Researcher: A tryptophan on a strand of molybdopterin synthase catalytic subunit, our target, marks the site facing this helical minibinder.

Target: MPRIHVQVQTEPFDPTHESTLLLAGHPDVGAMASFVGLVRGDGGLCSMELEHYPGMTESMMTRIAESAVSRFGLLGCTIIHRVGRLTVGAPIVLVLCTAAHRGTAFAAVEFVMDWLKSRAPFWKKEEFSDGRIQWVQPREQDAHSLQRWEDGQGDSPGIASPSSPAPPSKAE

Starting binder: NKRRENLERELRSDKEMLRMGERALRKERRKYERARRELARAGGKDEELKEEVRELRGKIQFLKGMIEFFREAIEELKEEIAKA

Modeller: That is target W123, which meets binder helix 2. Every structure and outcome here is predicted, and none is measured.

Researcher: In helix 2, K59 and F62 both touch target W123, and F62 also meets F122. True or false: K59T with F62Y would improve binding.

Modeller: False, it is predicted to underperform. No reliable pose emerges to explain why.

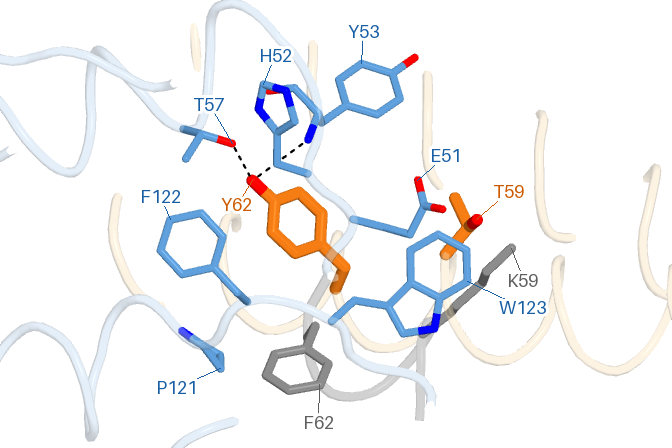
K59T and F62Y near target F122 and W123, with old side chains gray, new ones orange and target residues blue. Throughout, dashed lines are the polar contacts of just the one model drawn; the text counts only contacts that most of the models share.

Researcher: In helix 1, E10 sits near the like-charged target E66. Where does E10M stand?

Modeller: Level with the parent in the predictions, so it is dropped. Methionine reaches target R63 without evident benefit.

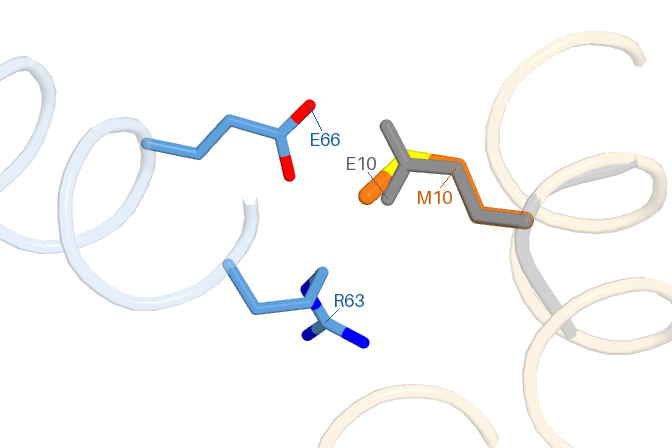
E10M near target R63 and E66, with the old binder overlaid on the new pose.

Researcher: F62A removes the ring lying against target F122 and W123. Which binds more tightly, variant or parent?

Modeller: The variant, by a wide predicted margin, and it becomes the parent. Alanine nestles against target P121 and W123, and binder F69 gains target I64. A small side chain probably lets the helix settle better.

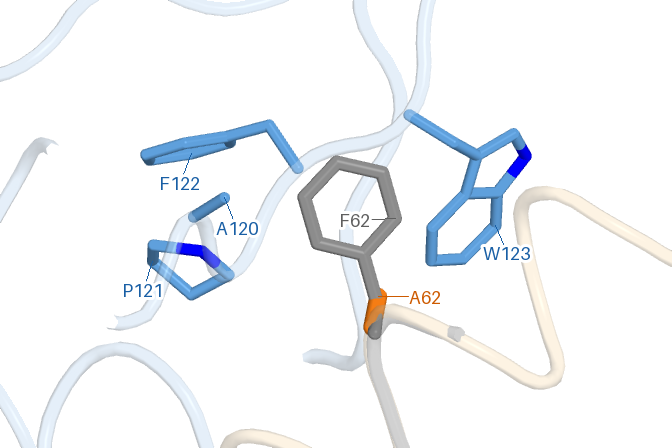
F62A near target P121, F122 and W123, with the old binder overlaid.

Researcher: A73, in helix 2, grazes target R63. Is A73N a weaker or stronger partner?

Modeller: Far weaker, as modelled. Asparagine hydrogen-bonds to the backbone of target G158, which may not repay the cost of stripping water from its amide.

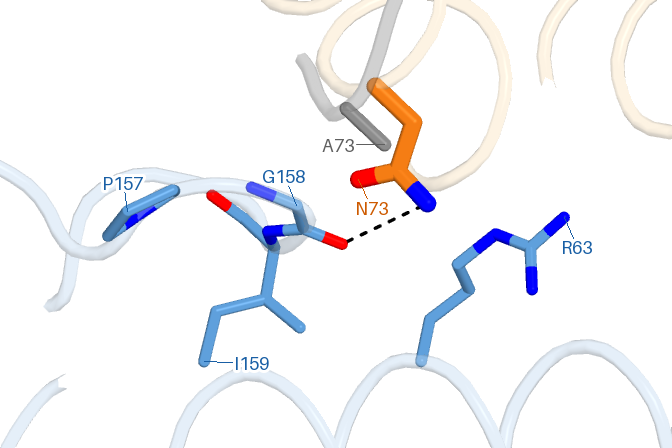
A73N near target R63 and G158.

Researcher: In helix 2, E55 touches target W135 near the target's acidic E51, while K59 rests on target W123. How would binding shift with E55Y and K59R?

Modeller: It is predicted to weaken. Tyrosine hydrogen-bonds to target E51 and touches both tryptophans, and arginine keeps W123, so the contacts leave the loss unexplained.

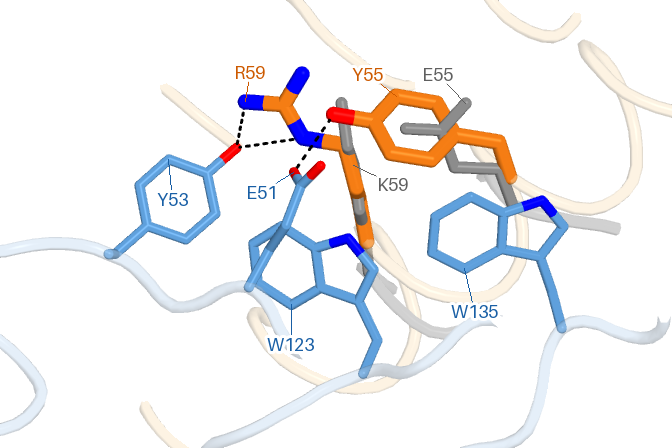
E55Y and K59R near target E51, W123 and W135.

Researcher: R29, in helix 1, has no lasting target contact. True or false: R29Q would beat the parent.

Modeller: False, the prediction is a tie, and the parent stays. Glutamine finds no steady partner either.

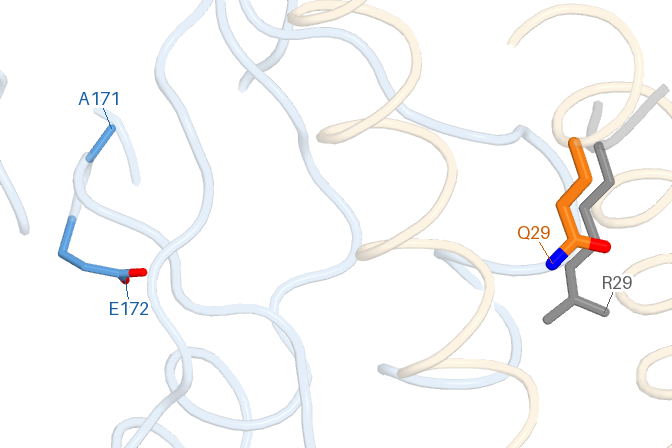
R29Q with target A171 and E172.

Researcher: Where does K59L stand, replacing the lysine against target W123?

Modeller: Far behind, as computed. Leucine touches target Y53 and W123, but the pose moves and binder E28 loses its hydrogen bond to Y53. Lysine's slender chain and charged tip may suit this aromatic patch beside target E51.

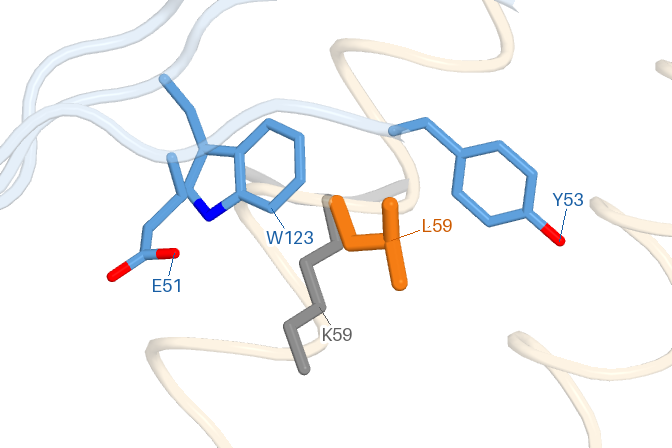
K59L near target E51, Y53 and W123.

Researcher: E76, in helix 2, holds no steady contact. Which binds more tightly, E76I or the parent?

Modeller: Neither is predicted to lead, so E76 stays. Isoleucine meets target G158 and I159, apparently adding little.

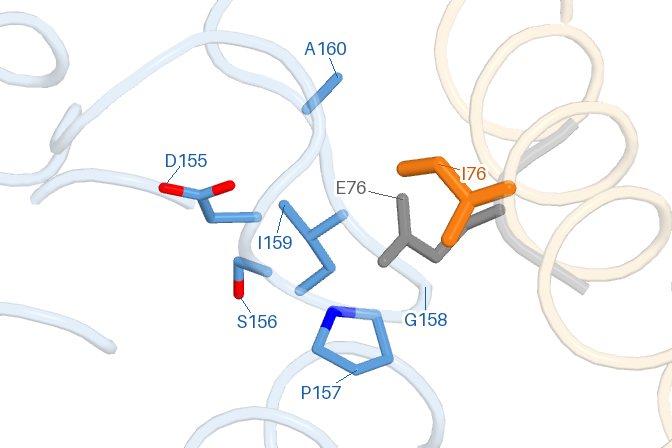
E76I near target G158 and I159.

Researcher: Along helix 2, M66 touches target Y53, M56 and P121; F69 touches target M60, R63, I64, W115 and R119; and L77 brushes R63. Do M66V, F69W and L77N make a weaker or stronger partner?

Modeller: Much weaker, by prediction. Valine loses Y53, tryptophan loses I64 and W115, and asparagine still only brushes R63. Poorer hydrophobic fit is plausible, though no single change can be blamed.

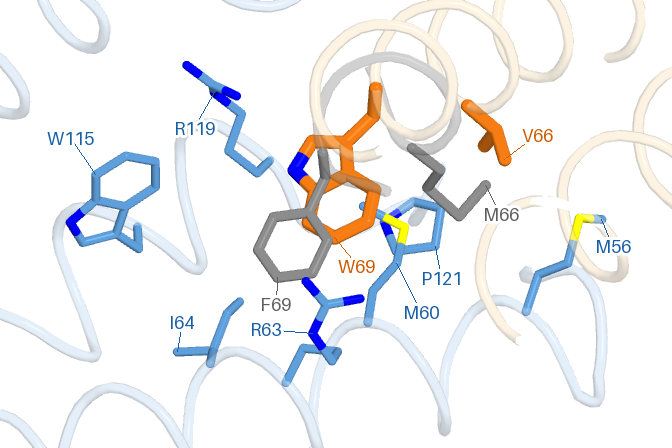
M66V and F69W near target M56, M60, I64 and W115.

Researcher: How would binding shift with E55R, beside target E51 and W135, plus M66F, where methionine meets target Y53, M56 and P121?

Modeller: It is expected to strengthen, and both changes carry forward. Arginine keeps W135 and forms a salt bridge with target E51, while phenylalanine covers target M56, M60 and P121. Turning repulsion into attraction could help, as could fuller nonpolar packing.

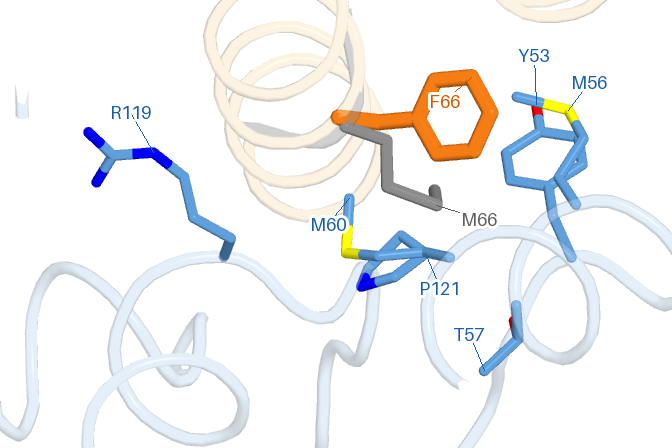
M66F near target M56, M60 and P121.

Researcher: In helix 2, E68 forms salt bridges with target R119 and R139, and F70 lies on target M60 and R63. True or false: E68M with F70L would outperform the new parent.

Modeller: False, it is predicted to do far worse. Methionine only skims R119 and leucine has no stable contact. Lost charge pairing, lost packing or both may be responsible.

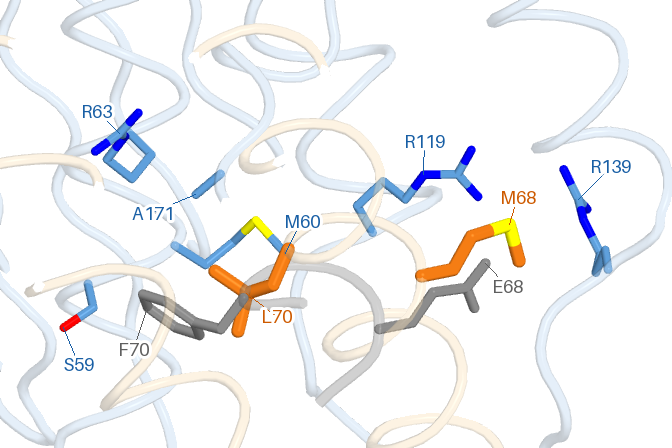
E68M and F70L with target M60, R63, R119 and R139.

Researcher: M20, in helix 1, touches target M56. In helix 2, the binder's own E51 grazes target W135, and L77 grazes target R63. Where does a variant with M20Q, E51D and L77D stand?

Modeller: Ahead in the predictions, making it the parent. Glutamine eases off M56, D51 hydrogen-bonds to W135, and binder D77 and E10 both gain salt bridges to R63. These polar contacts may explain the gain, but the changes cannot be credited separately.

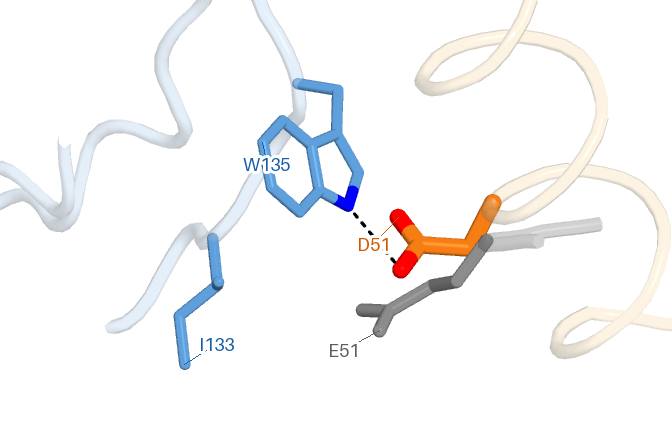
Binder E51D near target I133 and W135.

Researcher: In helix 2, K59 now touches target Y53 and W123, E72 pairs with target R119, and A73 skims target R63 and S169. Which binds more tightly, the parent or a variant with K59M, E72Q and A73Y?

Modeller: The parent, as modelled. Methionine keeps both rings, glutamine touches target W115 and hydrogen-bonds to target E150, and tyrosine hydrogen-bonds to target S67. Losing the R119 salt bridge or the lysine's charge may outweigh these additions.

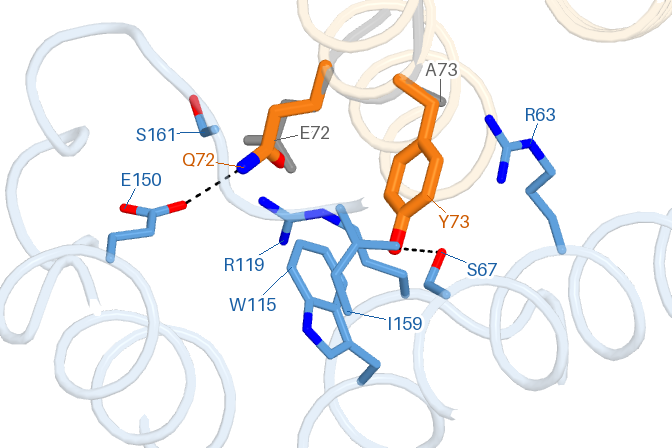
E72Q and A73Y near target S67, W115, R119 and E150, with the old binder overlaid.

Researcher: R34, in helix 1, has no steady partner, while R54 and E68, in helix 2, touch target Q137 and R119 respectively. Do R34E, R54A and E68A make a weaker or stronger partner?

Modeller: Neither, by prediction, and the parent stays. E34 remains unengaged, A54 meets target W135, and A68 grazes R119. E68 has no salt bridge in this parent, perhaps leaving little to lose.

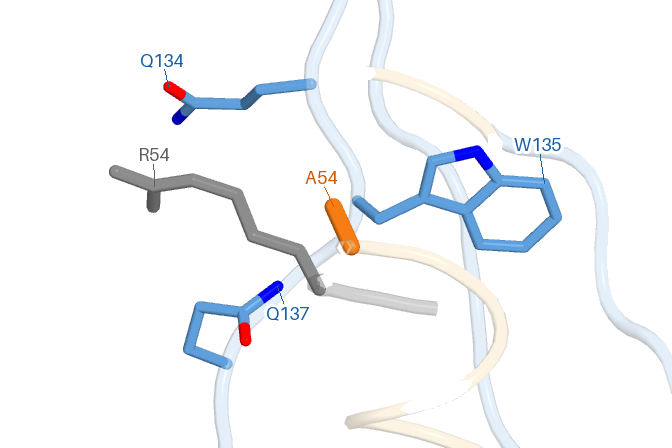
R54A near target W135 and Q137.

Researcher: A62 sits against target P121 and W123. How would binding shift with A62N?

Modeller: It is predicted to weaken. Asparagine keeps both neighbours, but binder F66 loses P121, and binder R54 and R57 lose target Q137. As with phenylalanine, extra bulk here probably displaces the helix.

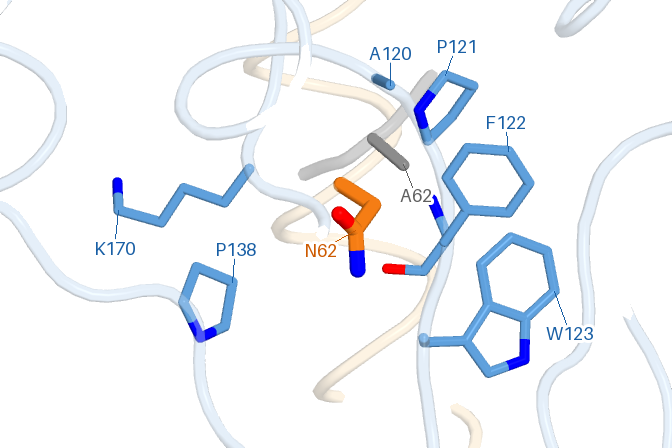
A62N near target P121 and W123.

Researcher: Which design is best overall, and what does this target want?

Modeller: The best carries M20Q, E51D, E55R, F62A, M66F and L77D, and is predicted to bind far better than the start: NKRRENLERELRSDKEMLRQGERALRKERRKYERARRELARAGGKDEELKDEVRRLRGKIQALKGFIEFFREAIEEDKEEIAKA

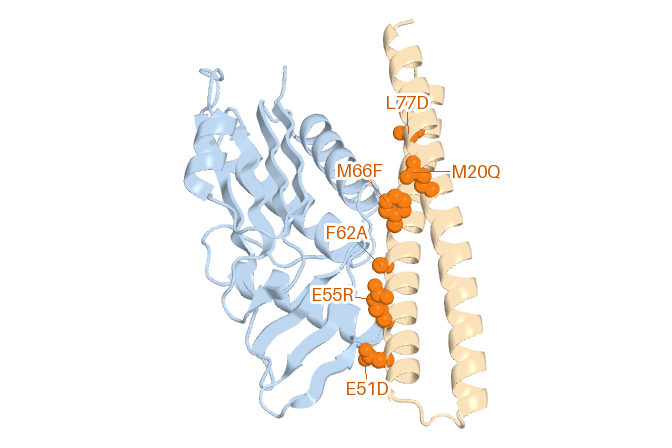
The final complex, with the target pale blue, the binder pale orange and changed side chains as orange spheres.

Modeller: The predictions favor an interface carried by helix 2, with a small alanine at 62 against target P121 and W123, and lysine at 59 across target Y53 and W123. Single changes support both. With less certainty, they favor phenylalanines at 66, 69 and 70 around target M60, arginine at 55 facing target E51, aspartate at 51 by target W135, and acidic side chains at 10, 14 and 77 around target R63 and at 72 beside target R119.

They argue against bulk at binder position 62, leucine at 59 and asparagine at 73, and suggest caution in trading salt bridges or well-fitted phenylalanines for other contacts.